Target, a DUF1090 domain-containing protein from Enterobacteriaceae: MKYSTALALVLLSLSTASQAASLCQQKEQEILREIGYAEKHDNQNRVKGLKKALSEQRANCSDAKLHADHQEKIARQKAEISEREGELAEAKQKGDADKIAKREHKLNEARAELKELEARDY

Starting design, a 68-residue minibinder: SRAQRFLRRALEEGRVFPDLEFTRILEARIDRYLATGDPEDLDDLVRFLRRNPSDGGEFLRELERAIQ

Predicted structure:
Amino acid sequence: MKYSTALALVLLSLSTASQAASLCQQKEQEILREIGYAEKHDNQNRVKGLKKALSEQRANCSDAKLHADHQEKIARQKAEISEREGELAEAKQKGDADKIAKREHKLNEARAELKELEARDY
Amino acid sequence: SRAQRFLRRALEEGRVFPDLEFTRILEARIDRYLATGDPEDLDDLVRFLRRNPSDGGEFLRELERAIQ
């Protein structure tokens, strides 16, 4: 009873840990999927670039750096949205209909990019 | 223009940056500028590159040379 219970808990813990792919593992799998897609579409220049990216990923990746870089990208994207809000406000002040439409479109694009960043882990 | 030729060549080469999300966004911004020819779309591309210096710094320098 004592050893059987302890062994089961240790095995479950190891299984749970092995199911949680690291950020580096997740990124490696993304690069591998992109290589397959590029090969299927006979895009050999893309394949070459992705294989180089895979090699650099395997050599240099850390989960801490991916997380920090991701947070920095989110912060920079929020600053970009703030800048585009100011540009839209300026276009509205001047009453320039063409610029208003362009600034609204680019602001909406920047907001969609933030949502995509926030949905990702890296 | 020289900038457009540089950007088309970059797309044809299939250049991939270590950050795949950056690569996707960069390609979309290049495609938009090549389709519209709008100088503001080129400005947005340059702003995107400046906002991402560790990923796009060298590409930005190449693009700036092509704009000059």

The site was helical and highly charged. One side included the target's Lys27, Ile31, Arg46, Gly49 and Leu50. The rest mixed basic residues such as Lys73, Arg76 and Lys106 with acidic runs from Glu80 to Glu87 and from Glu109 to Glu116. The binder met it mainly through its second and third helices and the loop preceding the second.

Every structure and binding outcome here is a prediction from a modelled interface, not a measurement. Each candidate carried one or two swaps in the binder and was compared with the reference, the best design so far, beginning with the starting design.

## Candidate 1: position 32

Glutamine in place of Arg32 performed about as well as the reference in silico and was not kept. On the second helix, the arginine had formed a salt bridge with the target's Glu109. Glutamine hydrogen-bonded to both Glu109 and Lys106 instead. An amide can donate and accept hydrogen bonds, which may have made it a fair substitute between opposite charges.

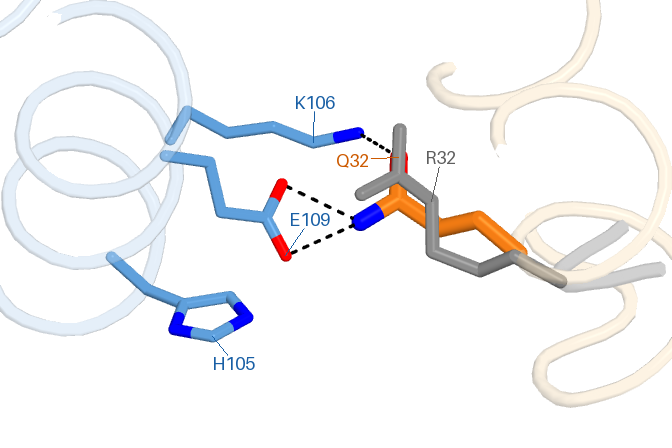
Glutamine in place of Arg32 near the target's His105, Lys106 and Glu109, with the old side chain gray, the new one orange and target residues blue. The close-ups each come from a single predicted structure, whose polar contacts are dashed; the text follows the consensus of the predictions, so the two can differ.

## Candidate 2: position 41

With glutamate in place of Asp41, the candidate matched the reference in silico, so aspartate stayed. Either acid at this third-helix position paired with the target's Lys106. The long, flexible lysine could presumably accommodate the extra methylene.

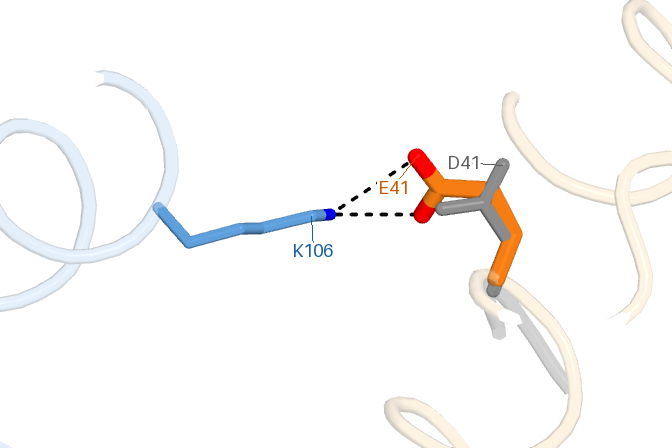
Glutamate in place of Asp41 beside the target's Lys106.

## Candidate 3: position 47

Glutamine in place of Arg47 underperformed in silico and was dropped. From the third helix, arginine had bridged to the target's Glu80, Glu83 and Glu87, while glutamine found no lasting partner. The acidic cluster probably called for a long, positive side chain, even with the target's Arg84 nearby.

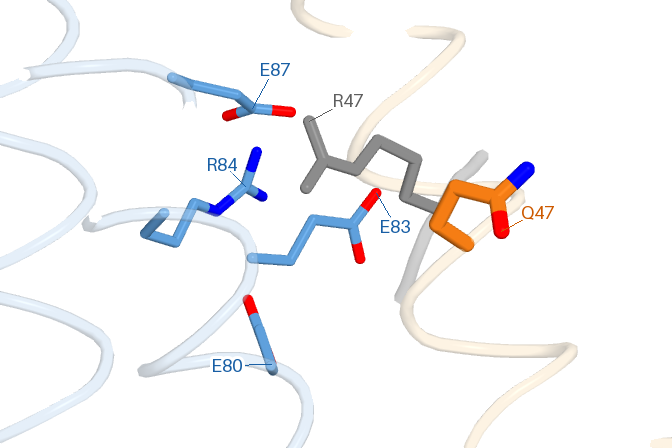
Glutamine in place of Arg47, with the target's Glu80, Glu83, Arg84 and Glu87.

## Candidate 4: positions 16 and 41

Tyrosine in place of Val16, together with glutamine in place of Asp41, underperformed the reference in silico. The loop valine had nestled against the target's Arg46, Gly49 and Leu50, whereas tyrosine lay against Gly49 and Ala53. Gln41 lost the salt bridge to the target's Lys106 and only grazed Glu109. Either change could have been costly, and neither was kept.

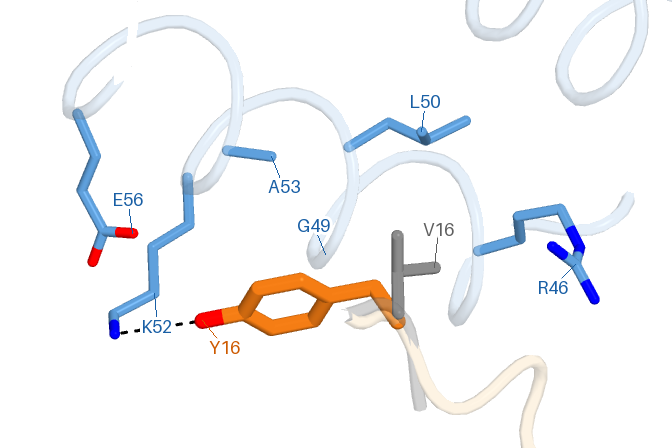
Tyrosine in place of Val16 near the target's Arg46, Gly49, Leu50 and Ala53.

## Candidate 5: position 53

Tyrosine in place of Pro53 made no appreciable difference in silico and was set aside. Proline, at the start of the fourth helix, had rested against the target's Arg76. Tyrosine held no consistent contact, suggesting that this touch contributed little.

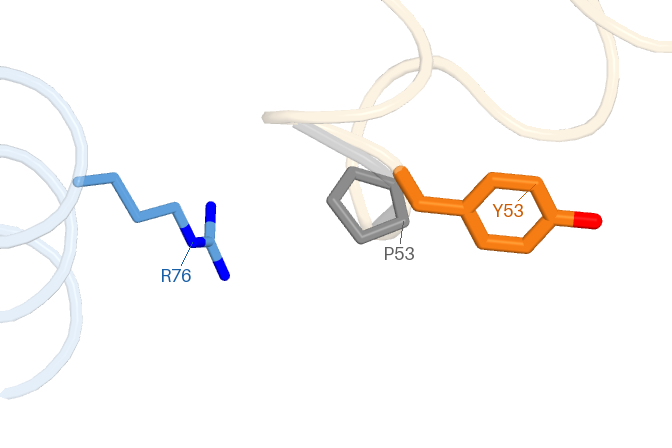
Tyrosine in place of Pro53, with the target's Arg76.

## Candidate 6: positions 16 and 47

The candidate with glutamate in place of Val16 and phenylalanine in place of Arg47 underperformed in silico by a wide margin and was discarded. Glu16 still touched the target's Gly49 and Leu50 and gained a salt bridge to Arg46. Phe47 leaned on the target's Glu83 but could replace none of arginine's charge pairs. That loss echoed candidate 3, though putting an acid beside a leucine may have added to the cost.

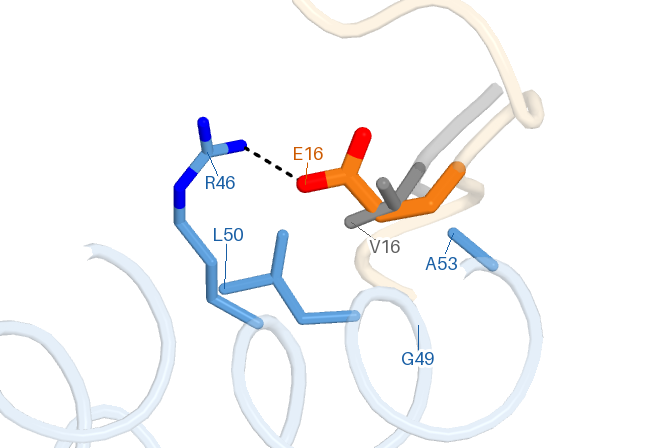
Glutamate in place of Val16 among the target's Arg46, Gly49, Leu50 and Ala53.

## Candidate 7: position 51

Leucine in place of Arg51 underperformed in silico, leaving the reference unchanged. This third-helix arginine had lain along the target's Arg76 and Glu80, with a backbone-mediated hydrogen bond to the former and a salt bridge to the latter. Leucine only brushed them, so the loss of one or more of those interactions was a possible cause.

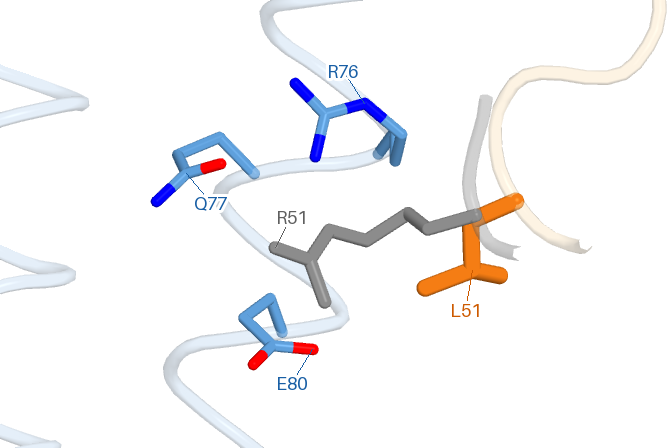
Leucine in place of Arg51 near the target's Arg76, Gln77 and Glu80.

## Candidate 8: positions 29 and 51

Threonine in place of Arg29 and alanine in place of Arg51 together came out level with the reference in silico and were not adopted. Thr29, on the second helix, gave up salt bridges to the target's Glu109 and Glu113. Ala51 lost the bridge to Glu80 but retained the backbone hydrogen bond to the target's Arg76. That bond, absent with leucine, may have mattered more than the charge, although the accompanying swap clouded the comparison.

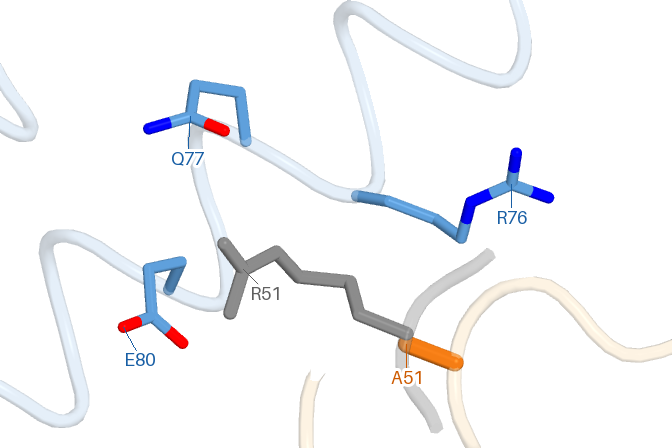
Alanine in place of Arg51 near the target's Arg76, Gln77 and Glu80.

## Candidate 9: position 19

With lysine in place of Asp19, the candidate underperformed in silico and was dropped. The loop aspartate had paired with the target's Lys73. The new lysine lay against that same residue, turning an attraction into a likely repulsion.

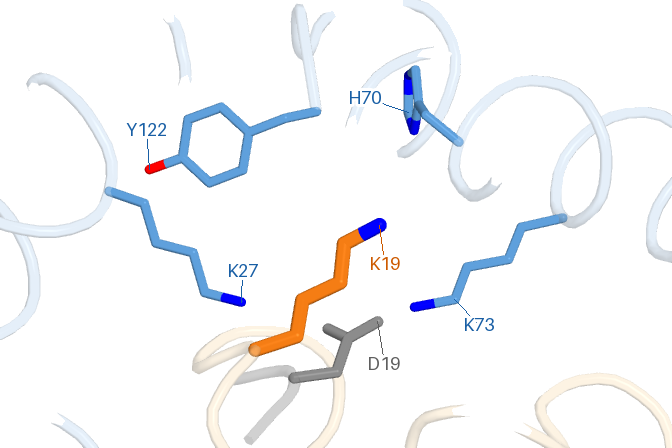
Lysine in place of Asp19, with the target's Lys27, His70, Lys73 and Tyr122.

## Candidate 10: position 25

Aspartate in place of Ile25 underperformed the reference in silico, so isoleucine stayed. From the second helix it had pressed against the target's Glu113, a contact that aspartate did not maintain. A glutamate offers methylenes for packing, but its carboxylate would be expected to repel a short acid.

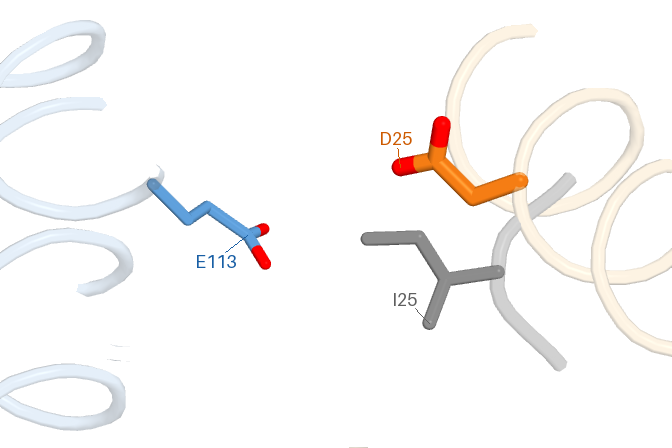
Aspartate in place of Ile25, with the target's Glu113.

## Candidate 11: position 16

Aspartate in place of Val16 underperformed in silico and was not kept. Of valine's target partners, Arg46, Gly49 and Leu50, only the glycine remained, and the binder's Glu27 also lost its salt bridge to Arg46. The patch appeared to prefer a nonpolar side chain, since a carboxylate is costly to shield from water.

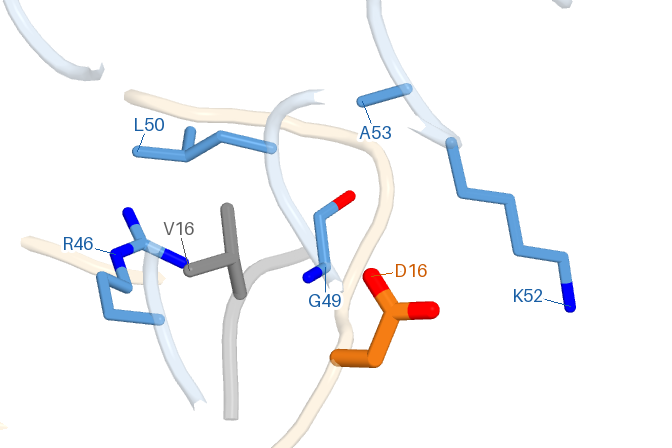
Aspartate in place of Val16 near the target's Arg46, Gly49 and Leu50.

## Candidate 12: position 16

Tryptophan in place of Val16 underperformed in silico, and valine again stayed. The indole covered the target's Arg46 and Gly49 but missed Leu50, as tyrosine had. Hydrophobicity alone seemed insufficient. Taken together, the swaps here suggested a need for a side chain both nonpolar and compact.

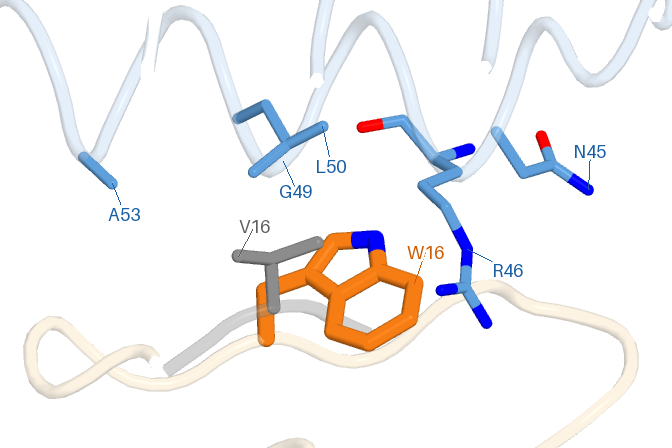
Tryptophan in place of Val16 near the target's Asn45, Arg46, Gly49 and Leu50.

## Candidate 13: position 21

Tyrosine in place of Glu21 outperformed the reference in silico and was carried forward as the new reference. On the second helix, the glutamate had sat close to another negative charge, the target's Glu116. Tyrosine instead spread across the target's Glu116, Leu117 and Arg120. The gain plausibly came from removing a repulsion while laying a broad ring over the leucine and the aliphatic stems of its neighbours.

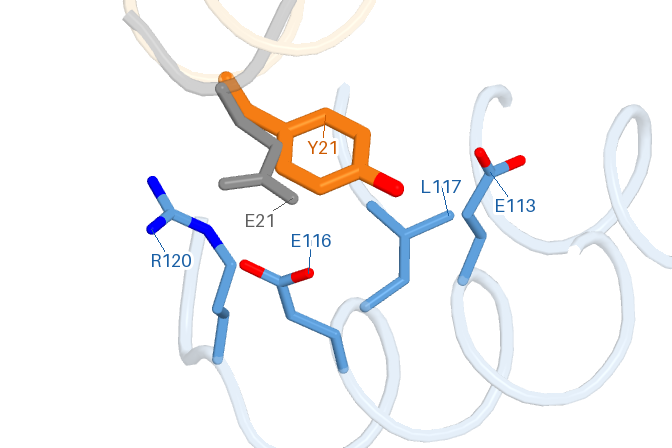
Tyrosine in place of Glu21, with the target's Glu113, Glu116, Leu117 and Arg120.

## Candidate 14: positions 23 and 25

Asparagine in place of Thr23, combined with tyrosine in place of Ile25, outperformed the reference in silico, and both swaps joined Tyr21 in the new reference. Thr23, on the second helix, had only skimmed the target's Arg46, and asparagine had no regular partner. Tyr25 preserved isoleucine's contact with the target's Glu113, extended it to Glu116 and hydrogen-bonded to that acid. The contacts pointed toward tyrosine, but neither swap was tested alone.

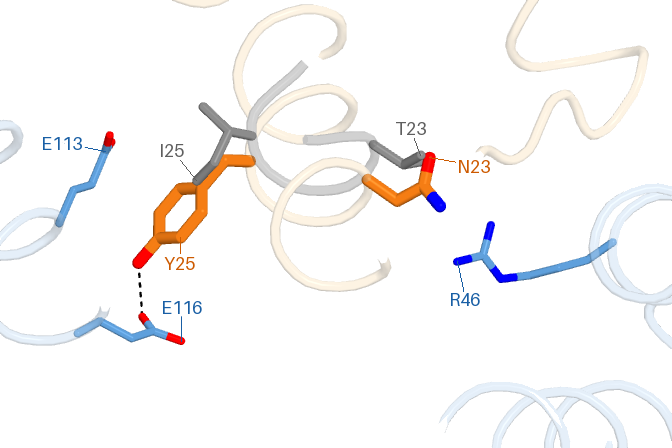
Tyrosine in place of Ile25 and asparagine in place of Thr23, with the target's Arg46, Glu113 and Glu116.

## Candidate 15: positions 25 and 32

Methionine in place of Tyr25 and lysine in place of Arg32 underperformed in silico and were discarded. Methionine made only glancing contact with the target's Glu113 and Glu116, and lost the hydrogen bond. Lys32, like arginine, bridged to the target's Glu109 while sitting near Lys106, and it added a hydrogen bond to His105. Losing the tyrosine seemed the likelier cause, though the pairing left this unproven.

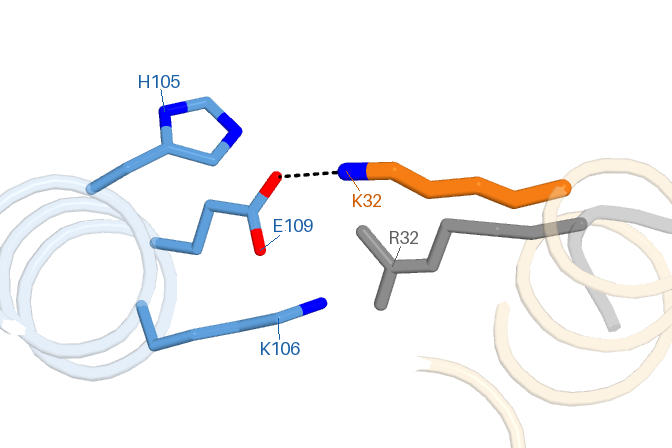
Lysine in place of Arg32 near the target's His105, Lys106 and Glu109.

## Candidate 16: position 38

With alanine in place of Asp38, performance in silico was essentially unchanged, and the reference stood. The aspartate, in the loop before the third helix, had formed a salt bridge with the target's Lys102, while alanine had no stable contact. Charge pairs at an interface's edge often add little, because water solvates both partners well.

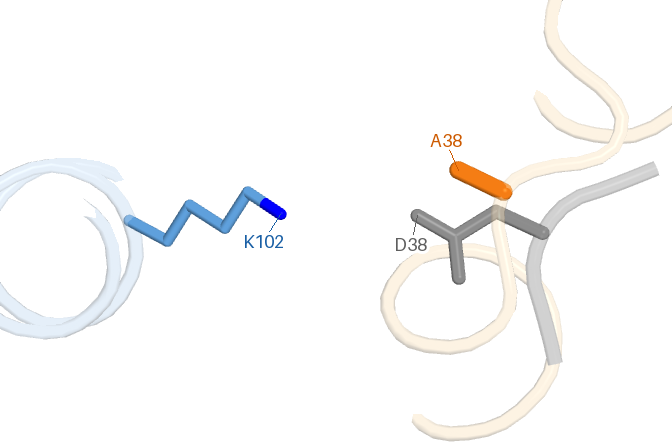
Alanine in place of Asp38, with the target's Lys102.

## Candidate 17: positions 14 and 47

Aspartate in place of Gly14 with asparagine in place of Arg47 underperformed in silico, and neither was kept. The loop glycine had scarcely met the target's Asn45 and Gly49, whereas aspartate lay against Asn45 and Arg46 and paired with the latter. Asn47 lost hold of the target's Glu80, Glu83 and Glu87. The result fitted the earlier losses of Arg47, although the binder's Glu12 also lost its backbone hydrogen bond to Asn45.

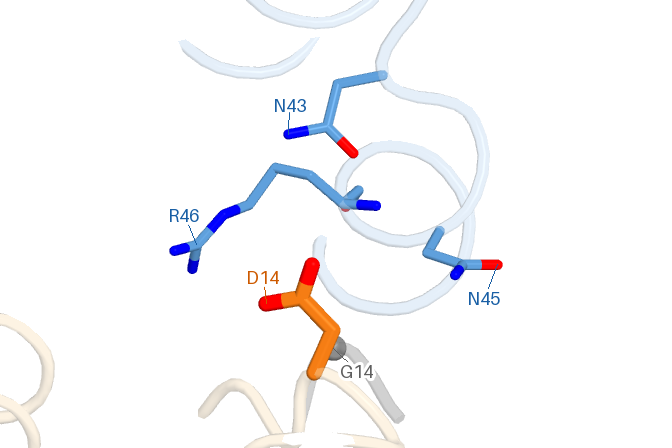
Aspartate in place of Gly14 near the target's Asn43, Asn45 and Arg46.

## Candidate 18: positions 19 and 32

Glutamine in place of Asp19 and aspartate in place of Arg32 ran even with the reference in silico and were not adopted. Gln19 traded salt bridges with the target's Lys27 and Lys73 for a hydrogen bond to Arg120 and contact with Tyr122. Asp32 gave up the bridge to the target's Glu109 but removed a positive charge from beside Lys106. Gains and losses may have cancelled. In this pairing, position 19 tolerated a neutral residue where lysine had earlier been costly.

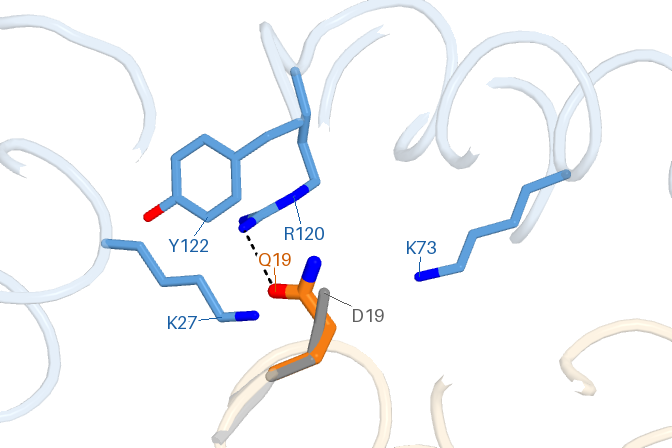
Glutamine in place of Asp19, with the target's Lys27, Lys73, Arg120 and Tyr122.

## Candidate 19: positions 18 and 41

Histidine in place of Pro18, alongside threonine in place of Asp41, underperformed in silico and was dropped. The loop proline had touched the target's Ala53, while histidine met Glu56 and made a backbone hydrogen bond to Lys27. Thr41 lost the salt bridge to the target's Lys106, as glutamine had in candidate 4. That loss or the removal of proline's rigidity could have been responsible.

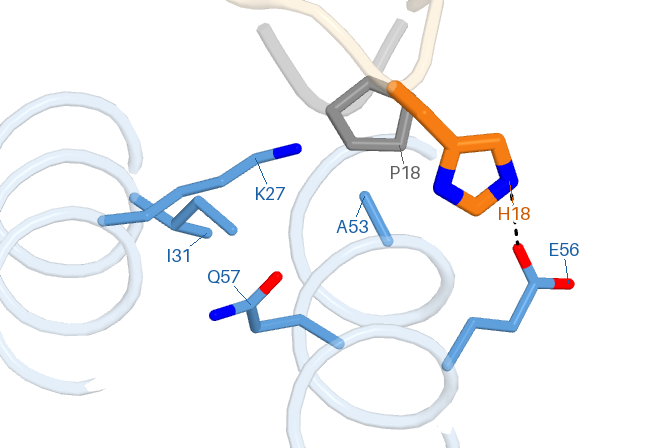
Histidine in place of Pro18 near the target's Lys27, Ala53, Glu56 and Gln57.

## The final design and its target

Candidate 14, the best overall, carried Tyr21, Asn23 and Tyr25 in the binder: SRAQRFLRRALEEGRVFPDLYFNRYLEARIDRYLATGDPEDLDDLVRFLRRNPSDGGEFLRELERAIQ

It far outperformed the starting design in silico, and its interface was predicted with confidence.

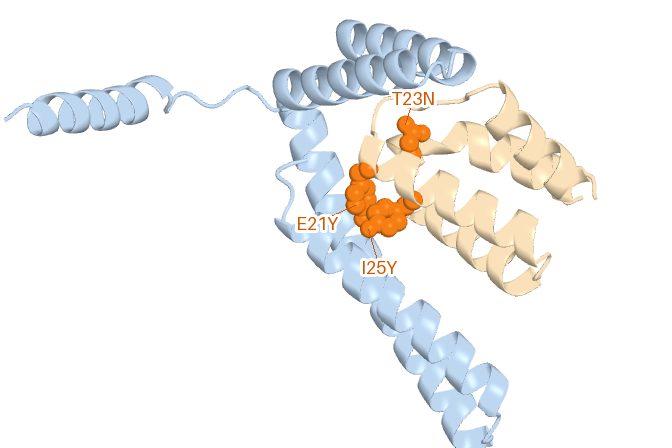
The final complex, with the target pale blue, the binder pale orange and side chains that differ from the start as orange spheres.

The predictions favored aromatic cover for the target's surface from Glu113 to Arg120. Tyrosine at binder position 21 had the clearest support, and tyrosine at 25, tested together with Asn23, supplied both packing and a hydrogen bond. Acids were disfavored at both positions.

The predictions also favored arginine at binder position 47, facing the target's Glu80, Glu83 and Glu87, and a compact nonpolar residue at 16, against Gly49 and Leu50. An acid at 41 facing the target's Lys106 looked useful, though it was only removed in paired swaps. The binder's Leu20 lay against the target's Glu30, Ile31 and Glu34 in both the starting and final designs, but was never varied.

Binder positions 32, 38 and 53 appeared more forgiving, as did 29 and 51 when changed together. The swaps to avoid, by these predictions, were acids or large rings at 16, neutral residues at 47, lysine at 19 beside the target's Lys73, and leucine at 51.